# Minibinder variants against a class E sortase

The target was a class E sortase from an Actinomycetes bacterium.

Target sequence (possibly a single domain): MSFRSLLRALVVVGTGLAFASPVTAAPSPRLVIPRLHLDVPVASQLEGGPRLYYRDQDTIGIAGHRTTHTHPFLHLPKLRRGDQIRVGRTRYEVRRSVVVRPTELWVLRYTGLVLSACHPAGSAKFRYVVFAARVS

Starting binder sequence: SIAESRKLFRETFEDMQAVADGLARLIPKLDPKDREIAKDYHVRVKAHMFLSHGAEDDMEQVLIIRKKFQELKAEAYAKLGPF

Modelled complex:
Amino acid sequence: MSFRSLLRALVVVGTGLAFASPVTAAPSPRLVIPRLHLDVPVASQLEGGPRLYYRDQDTIGIAGHRTTHTHPFLHLPKLRRGDQIRVGRTRYEVRRSVVVRPTELWVLRYTGLVLSACHPAGSAKFRYVVFAARVS
Amino acid sequence: SIAESRKLFRETFEDMQAVADGLARLIPKLDPKDREIAKDYHVRVKAHMFLSHGAEDDMEQVLIIRKKFQELKAEAYAKLGPF
């Protein structure tokens, strides 16, 4: 089967071919947001705290519960431009925020850190999204 | 019910994850035209997974997430064109 035919199968069927999800034992980086009094490991499951959902060379996406479980992002809207965020050894500064529907995929075209929580509190209808630029 | 919503969400999310993993392995092997189509689809699926968090208890939101995933598949399929 050609590689083009495999691509077509992924697109049509919507499932991967015989892939196992990678499992890493590497230590979770800490997410530190002083304004929110947040200093926790990035969790493997959303119920245990903020979870890393997206990473490439330019962008990190971290999501957290707004009102349930440990609700690490309950106060996400309190962040202001210039507020400090640290992920592991990397430092970021908040630049801006938006409210989007979950289908607005443009948010991960940002270069830097993207934080997301359900919005408003108690609803899954929207996402409160914070953009932060790397500063170190 | 919440149980039904969570089951459907998990199934949808696992399907998106499997597609994203498959694309990551396939993309380096594609010719340039197909590679660009696959890269665009890959990043959009991963973005959709990112923004889908927290929806599992809300069946209406889960159904919206599923519909968006089908739309992403249709858009990618259309770009492949005839063989």

All structures and changes in binding were computed predictions, not measurements.

## 1. F50G and A55V

With F50G and A55V, the binder was predicted to bind far worse than the starting design. Binder F50, on helix 2, had rested against target Y53, G61, I62, A63, L108, V114 and S116, whereas loop residue A55 had only grazed the target. The variant could not be placed reliably. Emptying this largely hydrophobic site was the likeliest cause, although the mutations were not separated.

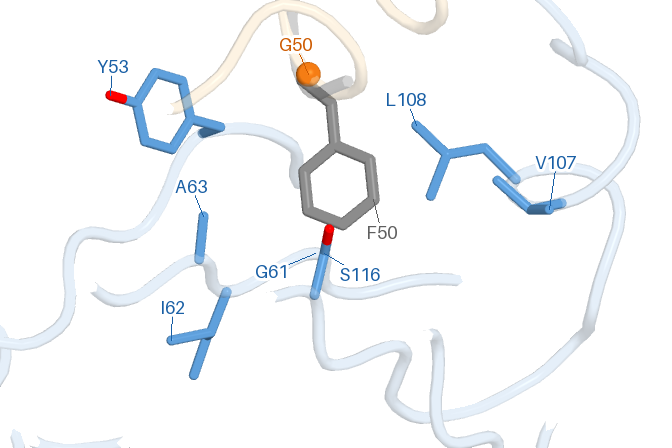
F50G laid onto the earlier pose, with the old side chain in gray, the new residue in orange and target residues, including Y53, I62 and L108, in blue. In every panel, a dashed line is a polar contact in that particular model; the description keeps to bonds found in a majority of the models.

## 2. K46Q and Y77A

K46Q and Y77A left the prediction essentially unchanged, and the starting design remained the running best. Glutamine at binder position 46 lay against target Y54, as lysine had. On helix 3, Y77A gave up a hydrogen bond to target R8 and nearly all packing with R8, V11 and V12, suggesting that this patch contributed little.

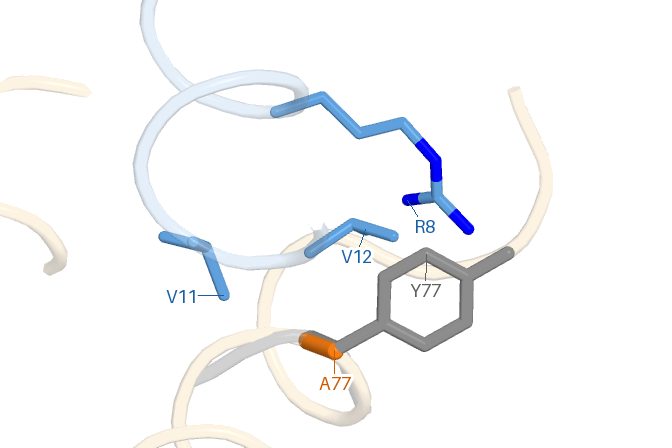
Y77A beside target R8, V11 and V12.

## 3. K46I and F50E

The design carrying K46I and F50E came out far behind in the prediction. No dependable pose emerged from which to read new contacts. A charged glutamate would be costly to bury among target I62, L108 and V114, where binder F50 had sat, but an effect of K46I beside target Y54 could not be excluded.

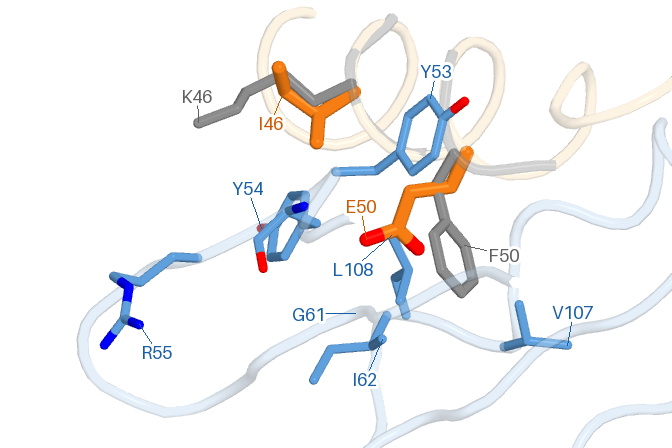
F50E and K46I laid onto the earlier pose, near target Y53, Y54, I62 and L108.

## 4. F13Y and V43L

After F13Y and V43L, the modelled interface improved greatly, and this design became the running best. On binder helix 2, V43 had scarcely reached target Y54, whereas the longer leucine packed against both Y54 and R109. Position 13, on helix 1, kept its contact with target Y53, while binder L51 lost target L105. The added reach of leucine offered the clearest explanation, though neither mutation was tested alone.

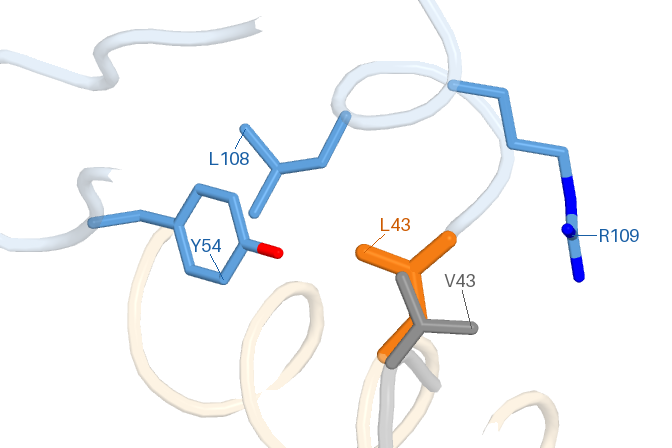
V43L beside target Y54, L108 and R109.

## 5. F50M

F50M was predicted to bind about as well as the running best and was not retained. Methionine kept only target Y53, G61 and L108 among the ring's former partners, and binder H53 lost its hydrogen bond to target S116. New contacts may have compensated, including binder L43 against target L108 and a hydrogen bond from binder K46 to the backbone of target Y53. An aromatic ring thus appeared dispensable here.

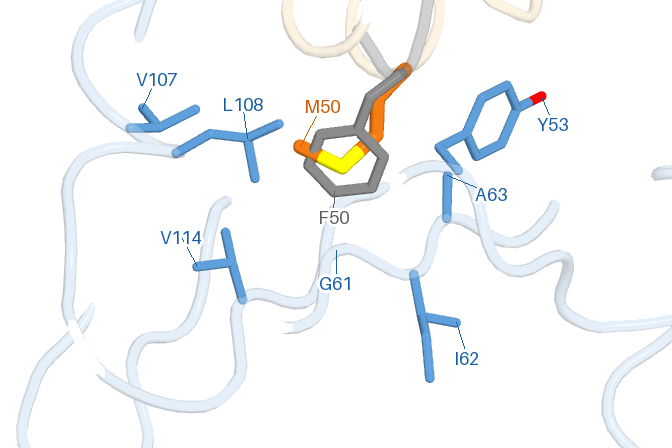
F50M among target Y53, G61, A63 and L108.

## 6. H53E

H53E made the design much less likely to bind, by the model. In the binder loop after helix 2, histidine had nestled against target Y53, A63, S116, A117, C118 and R127, with a hydrogen bond to S116 and a backbone hydrogen bond to R127. Glutamate instead contacted target L46, hydrogen-bonded to Y53 and formed a salt bridge with R51. These interactions apparently could not replace the fit of histidine near target S116.

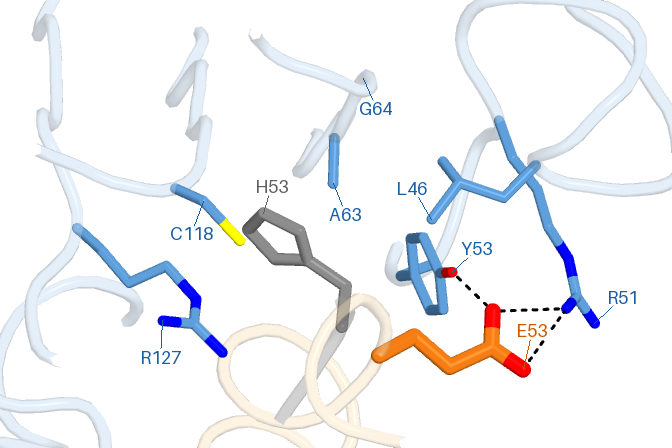
H53E with target L46, R51, Y53, C118 and R127.

## 7. H48L

The H48L design came out ahead in the prediction and became the running best. Both side chains at this helix 2 position lay against target L105, so the contacts alone did not explain the gain. Leucine plausibly suited that nonpolar neighbour better than the more polar histidine.

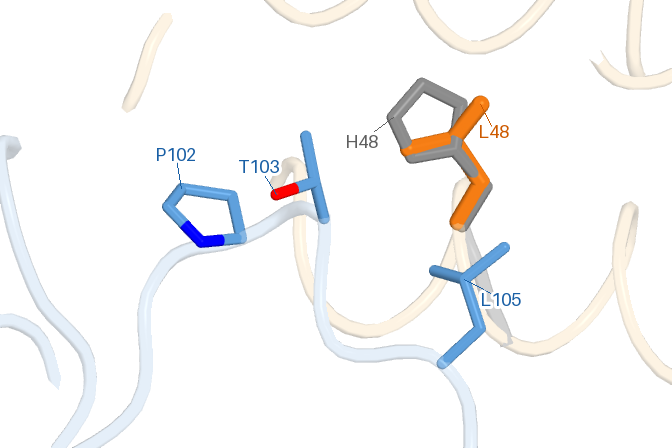
H48L near target P102, T103 and L105.

## 8. D40R and R44Q

Together, D40R and R44Q improved the modelled interface, and both were carried forward. On helix 2, R44Q removed a positive charge near target R109 while preserving contact with target L105. D40R sacrificed a salt bridge to that same arginine and made no lasting contact in return.

The pose shifted, bringing binder L43 onto target L108 and binder I65 onto target P102, while helix 1 lost contacts with target F3, L6 and G14. Relief of charge repulsion or the new packing may have helped, but the mutations' separate contributions were unresolved.

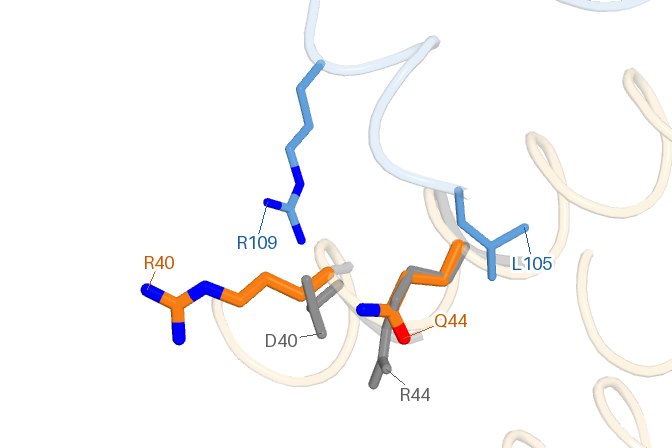
R44Q and D40R beside target L105 and R109.

## 9. L51Q

With L51Q, the modelled interface deteriorated sharply. Binder L51, at the end of helix 2, had packed against target P102, V107 and R127 and made a backbone hydrogen bond to R127. The variant's placement was uncertain, but a polar amide was probably a poor substitute against the nonpolar proline and valine.

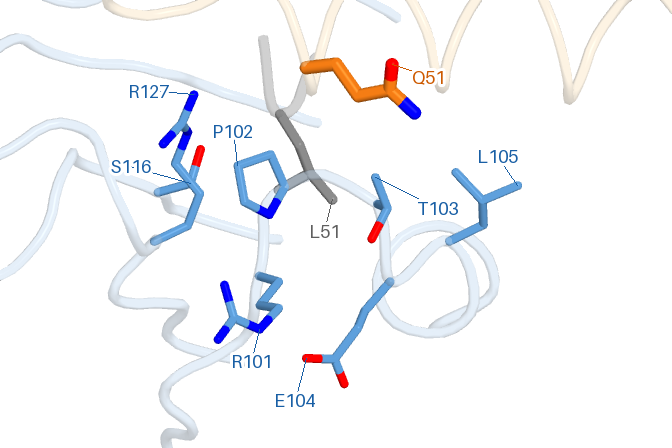
L51Q with target P102, L105, S116 and R127.

## 10. L43Y and A47G

Combining L43Y with A47G gave a design predicted to bind far worse. Tyrosine kept contact with target R109 but lost Y54 and L108. One turn along binder helix 2, glycine only brushed target L105 and L108, where alanine had packed. Either loss could have been responsible, and glycine may also have destabilized the helix.

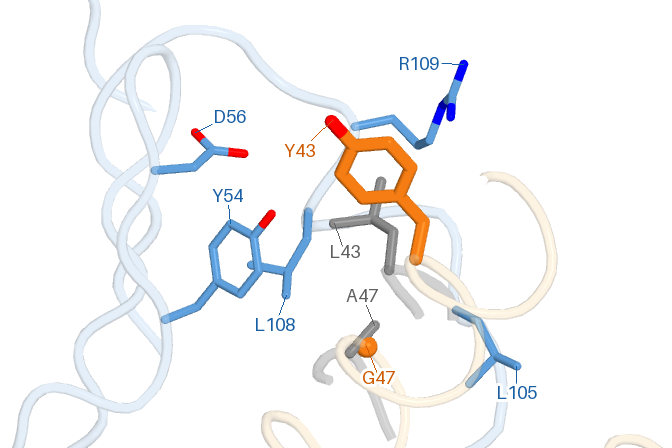
L43Y and A47G near target Y54, L105, L108 and R109.

## 11. A47L

A47L fell far behind the running best in the prediction. Leucine kept target L108 but lost L105. Although binder L48 gained target T103, binder L43, F50 and H53 parted from target L108, V107 and C118, respectively. The larger side chain seemed to wedge helix 2 out of a close fit that alanine allowed.

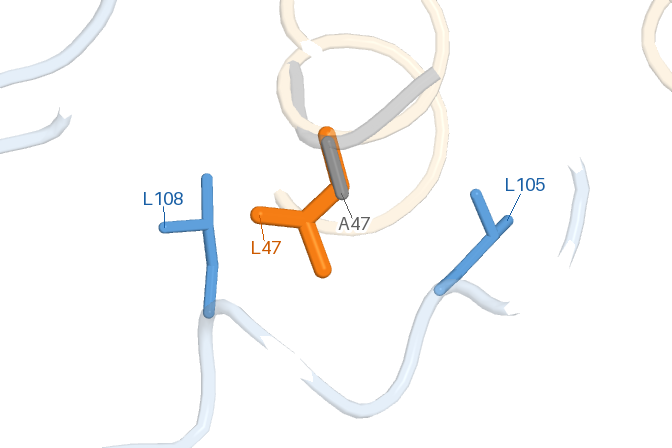
A47L beside target L105 and L108.

## 12. F50L and L51M

F50L with L51M made no appreciable difference to predicted binding, and neither was kept. Leucine preserved the ring's contacts except those with target V107 and V114, while methionine reproduced the interactions of binder L51. Elsewhere, binder Y13 gained a hydrogen bond to target R51, and binder Q44 and I65 lost target L105 and P102, respectively. Both mutated positions appeared to accept another hydrophobic residue of broadly similar size.

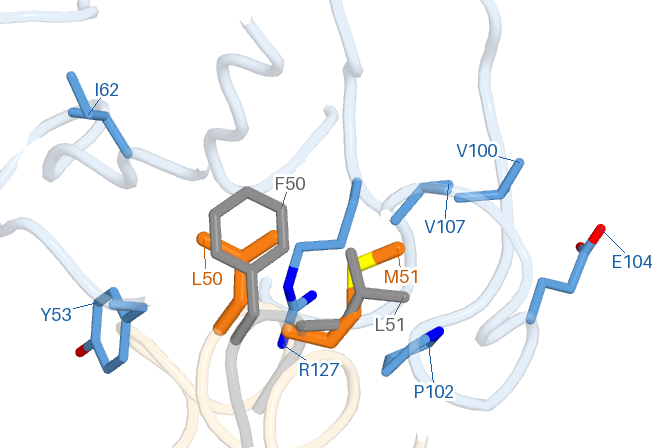
F50L and L51M with target Y53, I62, P102, V107 and R127.

## 13. I27F and L51F

By the model, I27F and L51F left the design less likely to bind. Position 27, on binder helix 1, had no persistent target contact before or after. Binder F51 kept the leucine's partners and added target V100, S116 and V129, but binder Q61 and I65 lost target K125 and P102, respectively. The ring may have displaced helix 3, or I27F may have disturbed the binder's own fold.

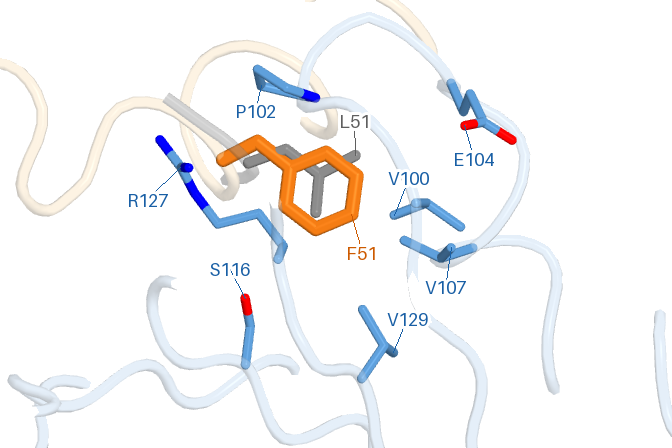
L51F among target V100, P102, V107, R127 and V129.

## 14. A47L and Q61E

When A47L was paired with Q61E, the modelled interface deteriorated greatly. Glutamate on binder helix 3 contacted target A124 and K125, just as glutamine had. The other contact changes repeated those of A47L alone, which pointed to crowding at position 47 as the main cause.

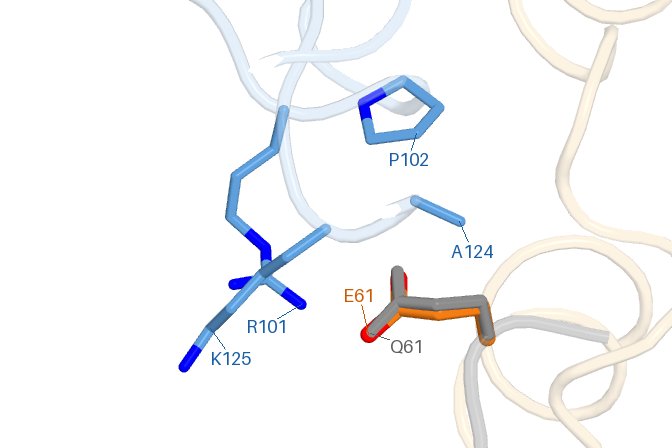
Q61E near target R101, P102, A124 and K125.

## 15. L43I and F50G

The design with L43I and F50G was predicted to bind worse. Isoleucine held target Y54 and L108 but lost R109, and glycine made only glancing contact with target Y53, A63 and S116. Binder H53 also lost target Y53 and S116, including the hydrogen bond to the serine. New hydrogen bonds from binder Y13 and K46 apparently did not compensate. As in design 1, the result suggested a need for bulk at position 50, though F50G was again not isolated.

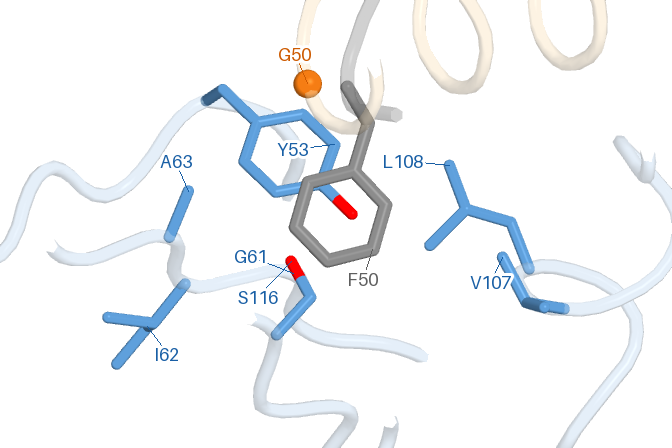
F50G with target Y53, I62, A63, L108 and S116.

## 16. A24L and M49I

A24L and M49I finished about level with the running best in the prediction and were not adopted. Binder position 24, on helix 1, made no stable target contact with either residue, and position 49, on helix 2, only skimmed target Y53. Their peripheral locations probably explained the tolerance.

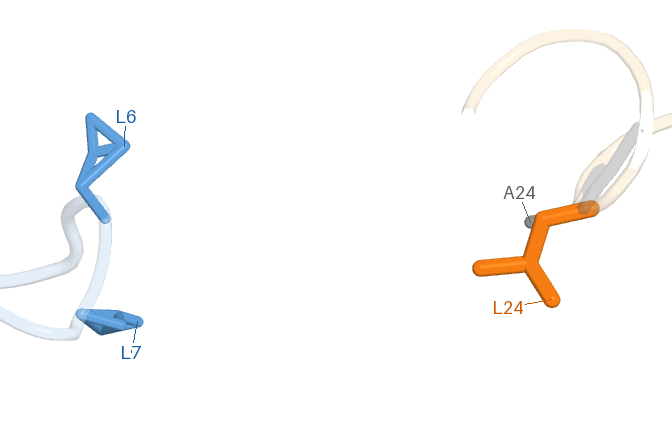
A24L with target L6 and L7.

## Final design and target preferences

Design 8 was the best overall, carrying F13Y, D40R, V43L, R44Q and H48L. It was predicted to bind far better than the starting design, and its interface was modelled with confidence.

Final binder sequence: SIAESRKLFRETYEDMQAVADGLARLIPKLDPKDREIAKRYHLQVKALMFLSHGAEDDMEQVLIIRKKFQELKAEAYAKLGPF

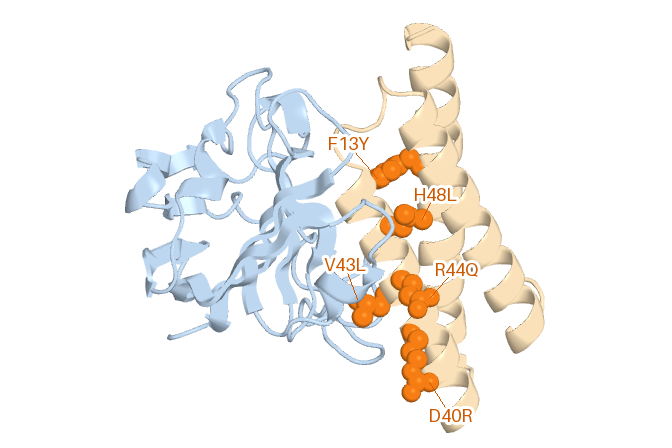
The final complex, with the target in pale blue, the binder in pale orange and side chains that differ from the start as orange spheres.

The predictions favored an interface carried by binder helix 2 and the following loop, with further contacts from Q61, I65, K68 and L72 on helix 3. Position 50 called for a sizeable hydrophobic side chain against target Y53 and L108, with phenylalanine, methionine and leucine faring similarly. Position 51 suited leucine or methionine against target P102 and V107. Alanine was preferred at 47, and histidine at 53, where it hydrogen-bonded to target S116. Leucine was favored at 48 and, on evidence from paired mutations, at 43, as was neutral glutamine at 44 near target R109.

The predictions argued against leucine at binder position 47, glutamine at 51 and glutamate at 53. With less certainty, because each came with another mutation, they also disfavored glycine or glutamate at 50, glycine at 47, tyrosine or isoleucine at 43 and phenylalanine at 51.